Researcher: The target is a DUF2007 domain-containing protein from Urinicoccus, possibly just one domain of it: MEELIFLINVYSDLERGIATVALEDAGIPYSLKDYESGNYMRLLTGSSIYGCEIDVAPEDYDRAVEVVMTVLGPGIFEKQNQ

The starting binder is a nanobody: QVQLVESGGGSVQAGGSLRLSCVASGDISSIKFYGWFRQAPGKEREGVAALVTRDGKTYYADSVKGRFTVSLDNAKNTVYLQMNSLKPEDTALYYCAAYPRTREYGSPPVPYLYWGQGTQVTVSA

A model of the two together, with the target as the first chain:
Amino acid sequence: MEELIFLINVYSDLERGIATVALEDAGIPYSLKDYESGNYMRLLTGSSIYGCEIDVAPEDYDRAVEVVMTVLGPGIFEKQNQ
Amino acid sequence: QVQLVESGGGSVQAGGSLRLSCVASGDISSIKFYGWFRQAPGKEREGVAALVTRDGKTYYADSVKGRFTVSLDNAKNTVYLQMNSLKPEDTALYYCAAYPRTREYGSPPVPYLYWGQGTQVTVSA
Repeated sequence: MEELIFLINVYSDLERGIATVALEDAGIPYSLKDYESGNYMRLLTGSSIYGCEIDVAPEDYDRAVEVVMTVLGPGIFEKQNQ
Repeated sequence: QVQLVESGGGSVQAGGSLRLSCVASGDISSIKFYGWFRQAPGKEREGVAALVTRDGKTYYADSVKGRFTVSLDNAKNTVYLQMNSLKPEDTALYYCAAYPRTREYGSPPVPYLYWGQGTQVTVSA
């Protein structure tokens, strides 16, 4: 886990589904990760309250950004940082 | 080369239904997923629904889940978006998109989406 870095949070089933399909197609390994801050309430409540974190290797980061921007749109990263 | 042509847009009252169609042609055997996206005036384009061609899995934006259904008719190469219980907030230009296989032997691919021209959906209160 320490060799993977944060790429993006995805908050909907659609975002997660599209992003992961595109990353897999691009041959980019990734992990889906619970939030470390205790934001992981989705499975416990049976409803989508929080999203998932997608992490990738540092060497894949720039490619992964391009993939995600292509399938989810360039604004997805602005939502993360605003 | 993939071409996508949307149809089925129009004006309806809130609570109504519409079915959008997207006919895919060209080199479509490589497509990994079809998606529906929408853009309202002054807003960023957002995803609505997607269908993965390999296993038929579908995904929806939270705002449309339970109201919209994406489907694929392989015989007609047509992707549908059934929109029920429409709300004024669903008013937008709706686009069909296709994500082809971009993988090449021995190197990471550059991702690419094919887009249709869009079809307008207007939902009045």

What does the site look like?

Modeller: Numbering runs sequentially along each chain, not by an antibody scheme. The site is helical, with hydrophobic target residues such as Leu14, Ile18, Val67 and Val71 alongside acidic Asp13, Asp25 and Glu66. The binder meets it with all three CDR loops, including Phe33 in CDR1, Tyr59 in CDR2, and Tyr99, Pro111 and Leu113 in CDR3. All structures and binding effects here are computed, not measured.

Researcher: What do Phe33→Tyr, Ala50→Glu and Tyr99→Asn do to the starting binder?

Modeller: Together they are computed to be strongly unfavorable. No reliable pose emerges. The original residues touch target Ile18, Ala22, Asp25 and Val71, so adding polarity against this largely hydrophobic patch is a plausible cause.

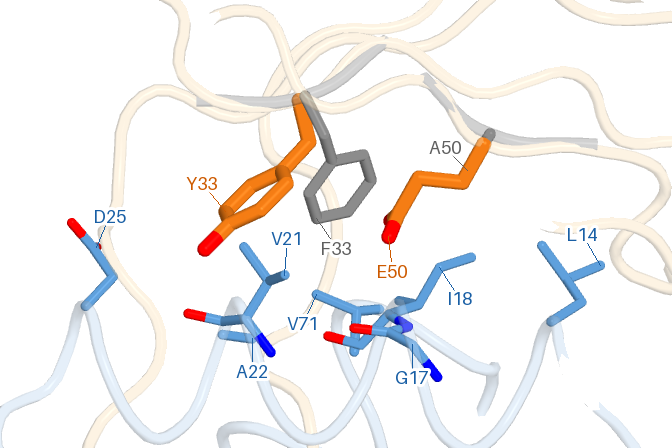
Phe33→Tyr and Ala50→Glu laid onto the earlier pose near target Ile18 and Val71, with old side chains gray, new ones orange and target residues blue. Each close-up shows one of several predicted models, with close polar atoms joined by dashes; some don't hold up in repeat predictions, and the text doesn't count them.

Researcher: And Tyr99→Phe with Pro108→Glu, both in CDR3?

Modeller: This pair is computed to be favorable and becomes the running best. Phe99 still lies against target Ala22, Asp25 and Val71, without the hydrogen bond to Asp25, which suggests the ring matters more than the hydroxyl. Pro108 only grazes target Arg63, and Glu108 has no lasting contact. Neither substitution can be credited alone.

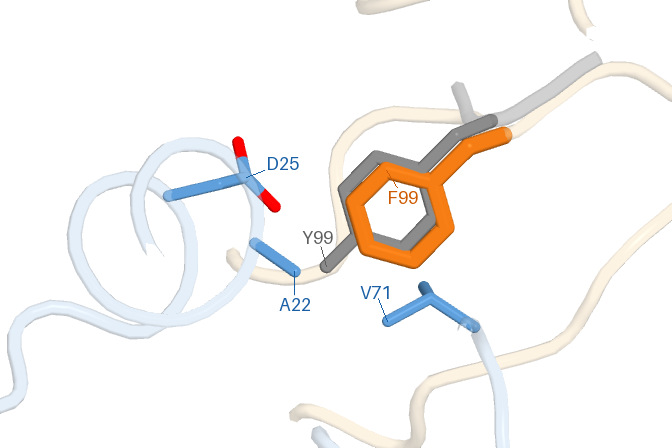
Tyr99→Phe with target Ala22, Asp25 and Val71.

Researcher: Building on that, what about Phe33→Leu, Arg101→Phe and Arg103→Leu?

Modeller: The design is computed to be unfavorable. Leu33 keeps target Ile18 but loses Val71. In CDR3, Phe101 gains target Ala22, Asp25 and Val71, and Leu103 reaches Thr70, but the pose shifts and binder Phe99 loses Ala22 and Asp25. The new ring may simply compete with the existing one.

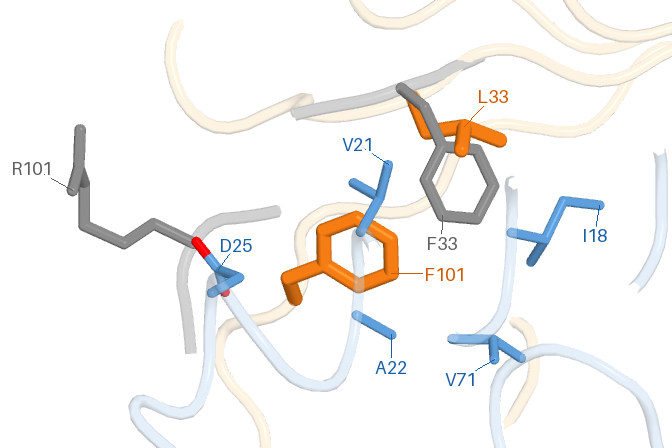
Phe33→Leu and Arg101→Phe with target Ile18, Ala22, Asp25 and Val71.

Researcher: How do Thr102→Val and Pro111→Ile fare?

Modeller: They are computed to be unfavorable. Val102 keeps the backbone hydrogen bond to target Asp25 and touches Ala26, but lacks the hydroxyl for threonine's second bond. Ile111 retains target Val67 and Thr70 while losing Glu66. Replacing proline may also loosen the loop.

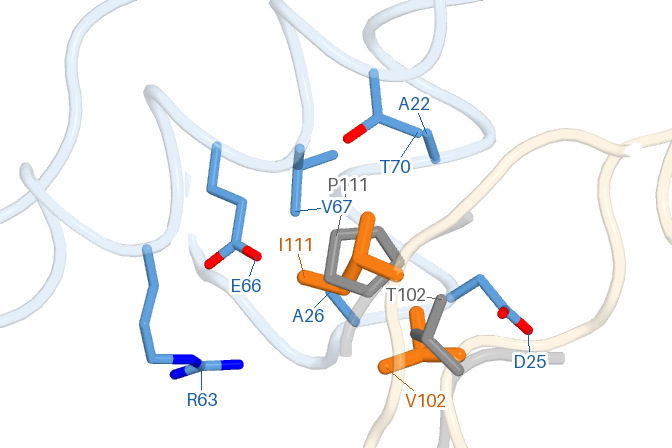
Pro111→Ile and Thr102→Val with target Asp25, Ala26, Glu66, Val67 and Thr70.

Researcher: Take Phe33→Ile, Phe99→Tyr and Thr102→Ile.

Modeller: That combination is computed to be unfavorable. Ile33 trades target Val71 for Val21, and Tyr99 makes the same contacts as phenylalanine without regaining its hydrogen bond. Ile102 touches target Ala26 but keeps only the backbone bond to Asp25.

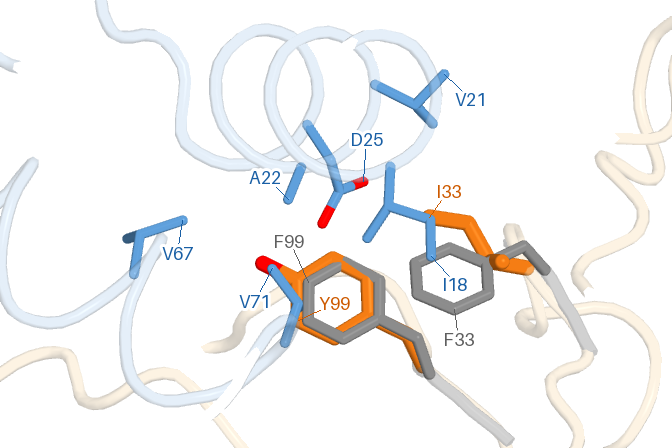
Phe99→Tyr and Phe33→Ile with target Ile18, Val21, Ala22, Asp25 and Val71.

Researcher: What if Phe33→Ile comes with Tyr112→Leu?

Modeller: The effect is computed to be strongly unfavorable, with no dependable pose. Phe33 spans target Ile18 and Val71, whereas Tyr112 only brushes Thr70. Since the previous Ile33 design keeps a pose, Tyr112 may help support CDR3, though that is untested alone.

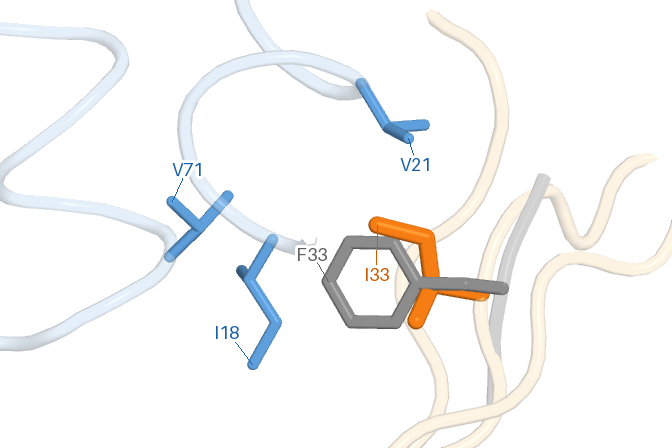
Phe33→Ile with target Ile18, Val21 and Val71.

Researcher: And Phe33→Lys, Arg101→Ser and Leu113→Tyr?

Modeller: These are computed to be strongly unfavorable, and the pose is again uncertain. Lysine would bring a charge against target Ile18 and Val71, a likely penalty. The design also alters binder Leu113's contact with target Thr70 and Arg101's faint one with Asp25, so the blame cannot be divided.

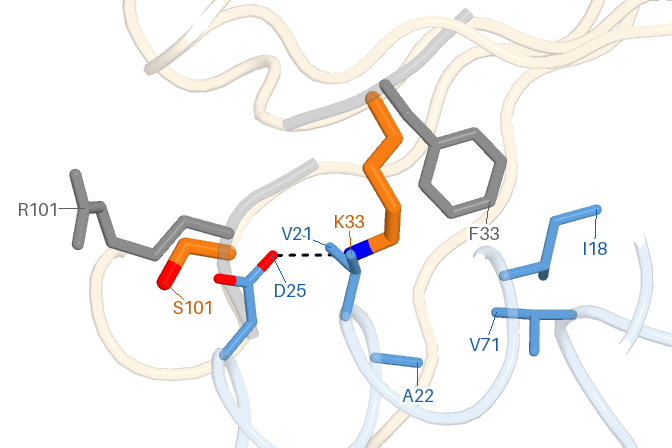
Phe33→Lys and Arg101→Ser with target Ile18, Asp25 and Val71.

Researcher: What comes of Asp55→Ser in CDR2 with Arg101→Leu?

Modeller: The pair is computed to be strongly unfavorable. Binder position 55 makes no stable contact either way, and Leu101 skims target Asp25 just as arginine does. The contacts do not explain the drop.

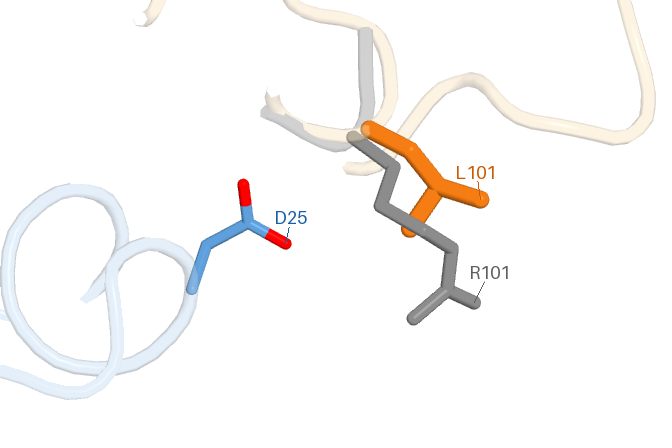
Arg101→Leu with target Asp25.

Researcher: Consider Ala50→Phe, Tyr59→Asp and Thr102→Glu.

Modeller: This design is computed to be strongly unfavorable. It has no trustworthy pose, but the old contacts suggest reasons. Asp59 and Glu102 would put negative charges near target Asp13 and Asp25, respectively, and Phe50 might crowd target Leu14 and Ile18.

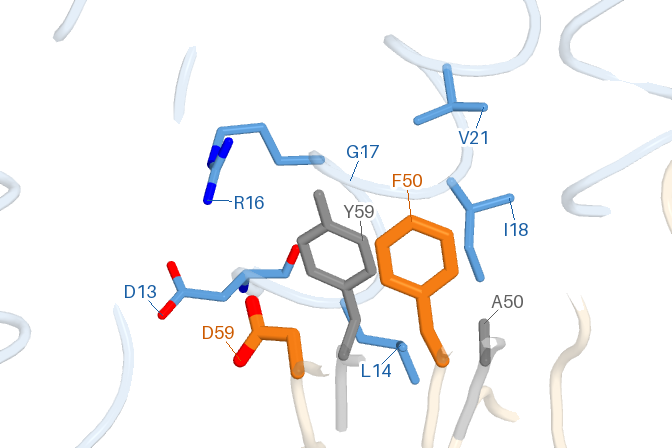
Tyr59→Asp and Ala50→Phe with target Asp13, Leu14, Gly17 and Ile18.

Researcher: How about Phe33→Trp and Tyr59→Ser?

Modeller: They are computed to be strongly unfavorable. Trp33 keeps target Ile18 and Val71 and adds Val21, but Ser59 loses Leu14 and Gly17, retaining only Asp13. Glycine leaves a flat spot on a helix that a ring can cover, so losing that cover may outweigh the added contact.

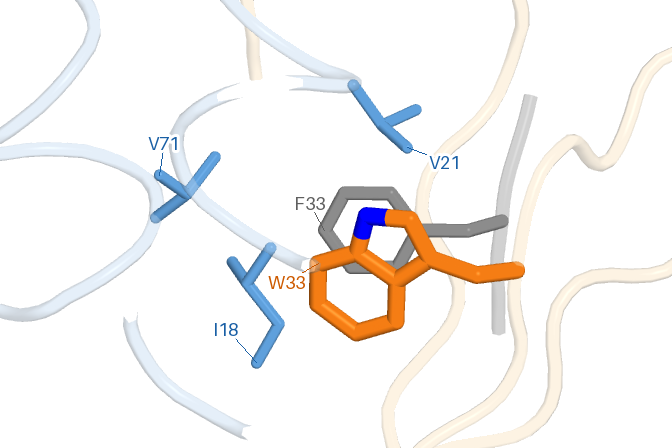
Phe33→Trp with target Ile18, Val21 and Val71.

Researcher: And Tyr59→His, Arg103→Val and Pro111→Met?

Modeller: The set is computed to be unfavorable. His59 preserves tyrosine's contacts and adds a hydrogen bond to target Asp13, but binder Lys65 loses its salt bridge to that aspartate. Met111, like isoleucine earlier, gives up target Glu66. Position 103 stays out of steady contact.

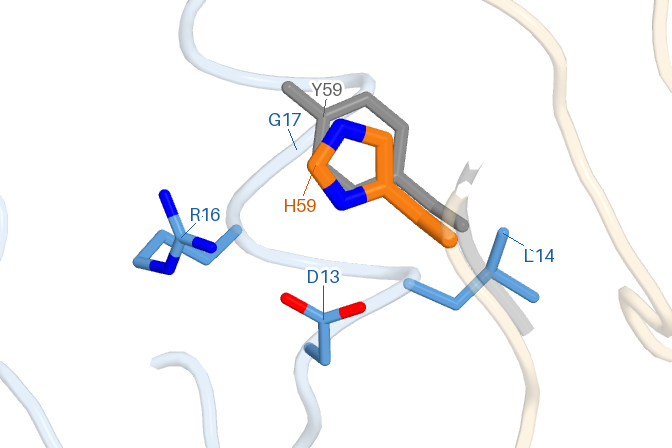
Tyr59→His with target Asp13, Leu14 and Gly17.

Researcher: What about Lys57→Asp in CDR2, with Arg101→Ser and Leu113→Met?

Modeller: The trio is computed to be favorable, and all three carry into the running best. Ser101 hydrogen-bonds to target Asp25, which arginine hardly reaches, and binder Arg103 gains a bond to that residue's backbone. Met113 keeps target Thr70 and adds Val71, plausibly because it is longer and more flexible than leucine. Position 57 has no stable contact before or after.

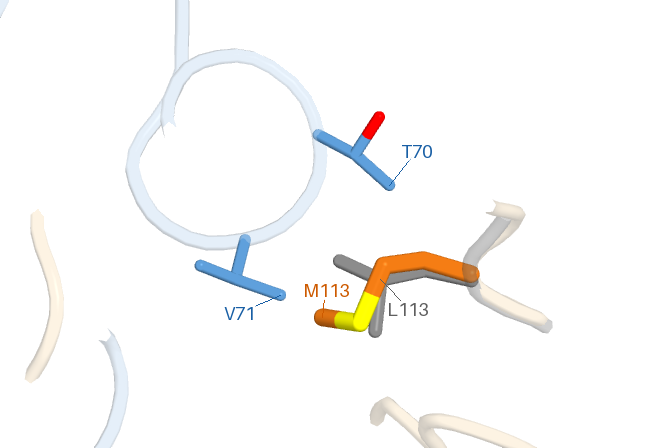
Leu113→Met with target Thr70 and Val71.

Researcher: From there, what do Ser101→Lys, Pro111→Gln and Met113→His do?

Modeller: They are computed to be strongly unfavorable, leaving no reliable pose. Serine's bonding hydroxyl is gone, and polar side chains replace two that rest on target Val67, Thr70 and Val71, probably a poor match for that surface.

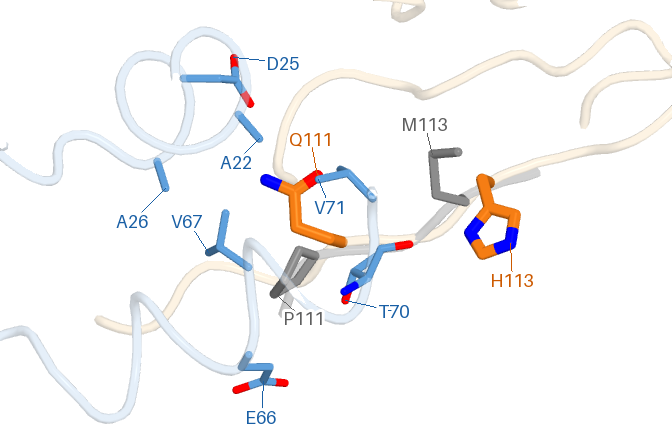
Pro111→Gln and Met113→His with target Glu66, Val67, Thr70 and Val71.

Researcher: And Ile28→Thr in CDR1 with Pro109→Leu in CDR3?

Modeller: The change is computed to be about neutral, so the running best stays. Neither position holds a steady contact, as Pro109 no longer rests on target Ala26. Elsewhere, binder Val52 gains target Val21, while binder Arg103 loses its hydrogen bond.

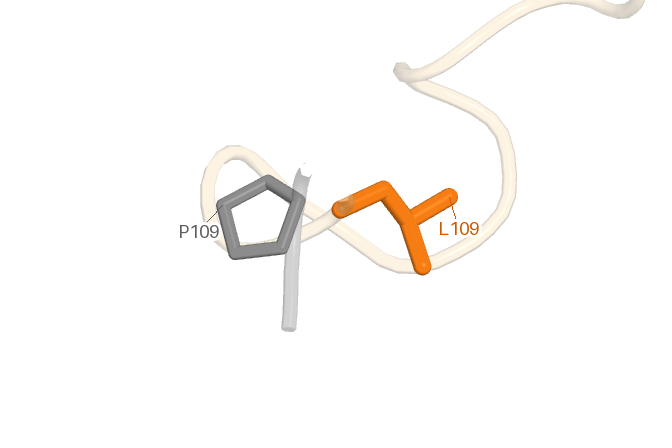
Pro109→Leu, with no target residue close enough to be drawn.

Researcher: How do Phe99→Leu and Ser101→Thr compare?

Modeller: Their effect is computed to be unfavorable. Leu99 keeps target Ala22 and Val71 but loses Asp25. Thr101 fails to make serine's hydrogen bond, perhaps because its methyl group restricts the fit. Binder Arg103 also loses its bond to target Asp25, and Pro111 its contact with Glu66.

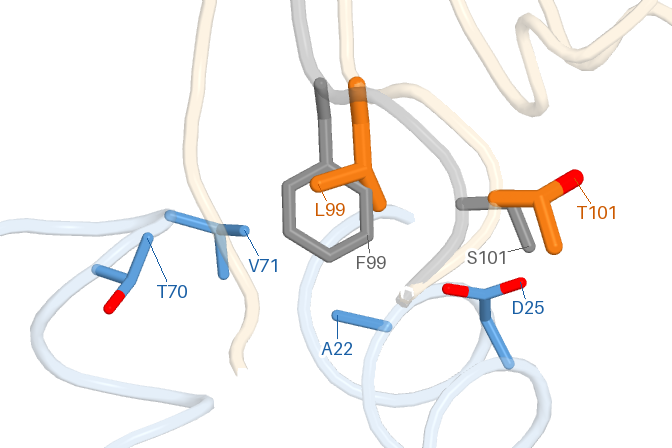
Phe99→Leu and Ser101→Thr with target Ala22, Asp25 and Val71.

Researcher: What about Ile28→Thr with Lys32→Ala and Pro100→Val?

Modeller: This design is computed to be favorable and becomes the running best. Ala32 in CDR1 touches target Asp25 as lysine does, while Thr28 and Val100 make no lasting contact, so the gain may be indirect. Binder framework residue Glu44 exchanges a repulsive neighbor, target Glu78, for a salt bridge with Lys79. Binder Val52 gains target Val21, Phe99 trades Asp25 for Thr70, and Thr102 loses its backbone bond to Asp25.

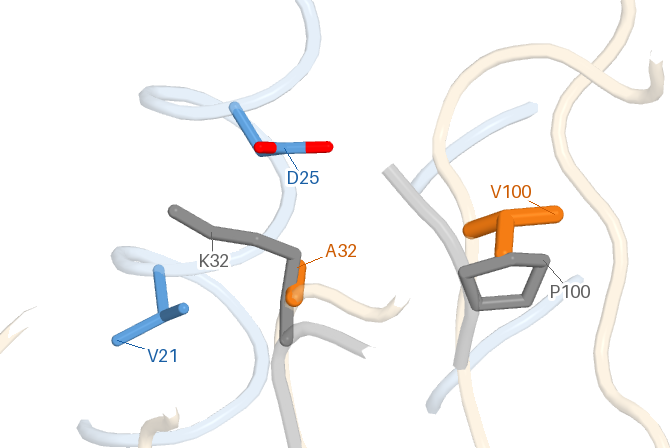
Lys32→Ala and Pro100→Val with target Val21 and Asp25.

Researcher: On that design, what do Val100→Leu, Ser101→Leu and Tyr112→Arg give?

Modeller: They are computed to be roughly neutral and are not kept. Ser101 by now bonds to target Asp25 through both side chain and backbone. Leu101 loses those bonds but still lies against Asp25 and Ala26, so packing may compensate. Position 100 remains out of contact, and position 112 still just grazes target Thr70.

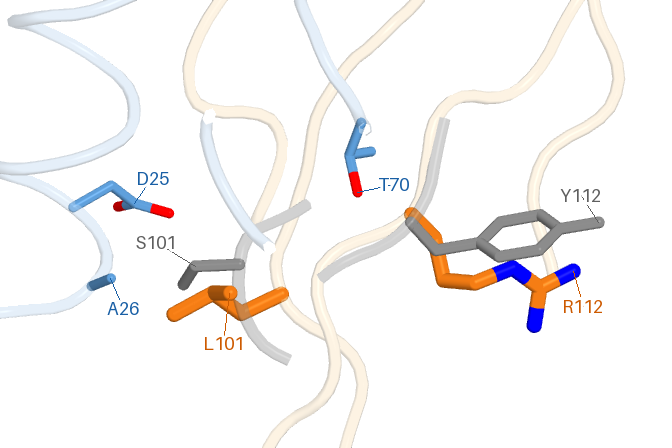
Ser101→Leu and Tyr112→Arg with target Asp25, Ala26 and Thr70.

Researcher: And Val52→Leu, Phe99→Leu and Met113→Leu?

Modeller: The result is computed to be strongly unfavorable. Leu52 keeps target Val21, but Leu99 loses Thr70 and Leu113 only skims Thr70 and Val71. The Glu44 salt bridge and Ser101's packing also go. New binder contacts with target Ile18, Val21 and Arg63 apparently cannot make up for the looser CDR3.

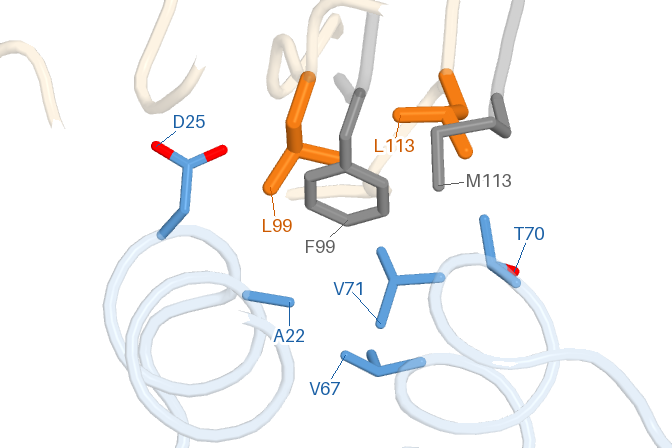
Phe99→Leu and Met113→Leu with target Ala22, Thr70 and Val71.

Researcher: What about Thr28→Ile, Asp57→Arg and Met113→Leu?

Modeller: These are computed to be unfavorable. Arg57 gains a salt bridge with target Glu24, and position 28 stays clear of the target. Leu113 sits on target Thr70 instead of Val71, so methionine's reach may matter more than the added charge pair.

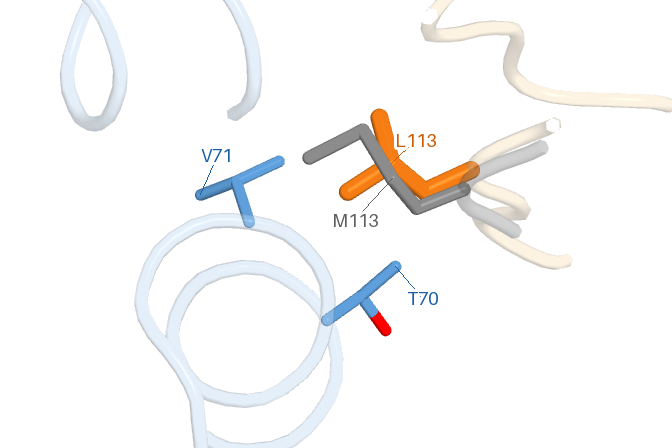
Met113→Leu with target Thr70 and Val71.

Researcher: Which design is best overall?

Modeller: The one carrying Ile28→Thr, Lys32→Ala, Lys57→Asp, Tyr99→Phe, Pro100→Val, Arg101→Ser, Pro108→Glu and Leu113→Met. It is computed to be far more favorable than the start, with a confidently predicted interface. Its sequence is: QVQLVESGGGSVQAGGSLRLSCVASGDTSSIAFYGWFRQAPGKEREGVAALVTRDGDTYYADSVKGRFTVSLDNAKNTVYLQMNSLKPEDTALYYCAAFVSTREYGSEPVPYMYWGQGTQVTVSA

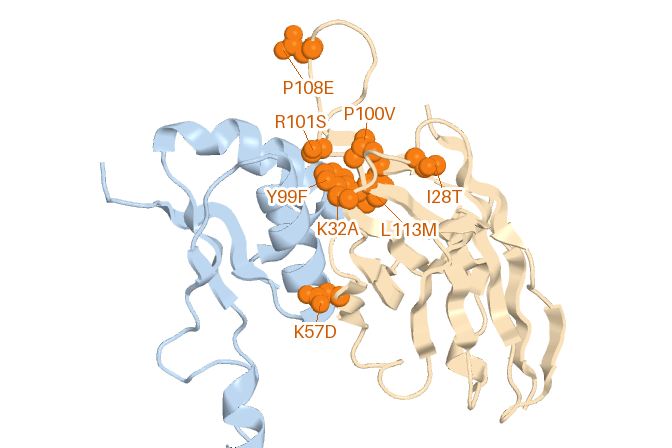
The final complex, with the target pale blue, the binder pale orange and side chains that differ from the start as orange spheres.

Researcher: So what does this target want from a binder?

Modeller: Every design changes several residues, so preferences at single positions are inferences. The predictions favor aromatic rings at three binder positions: Phe33 over target Ile18 and Val71, Tyr59 over Leu14 and Gly17, and Phe99 over Ala22, Thr70 and Val71. They also favor compact Pro111 against target Glu66, Val67 and Thr70, flexible Met113 reaching Val71, and Val52 beside Val21. Among polar contacts, binder Glu44 pairs with target Lys79, and small Ser101 suits target Asp25, although a design with leucine there does about as well.

The predictions disfavor shrinking those rings, replacing Pro111, putting polar or charged groups on the hydrophobic patch, and placing acids beside target Asp13 or Asp25. An extra hydrogen bond or salt bridge is not predicted to rescue a design that gives up existing packing.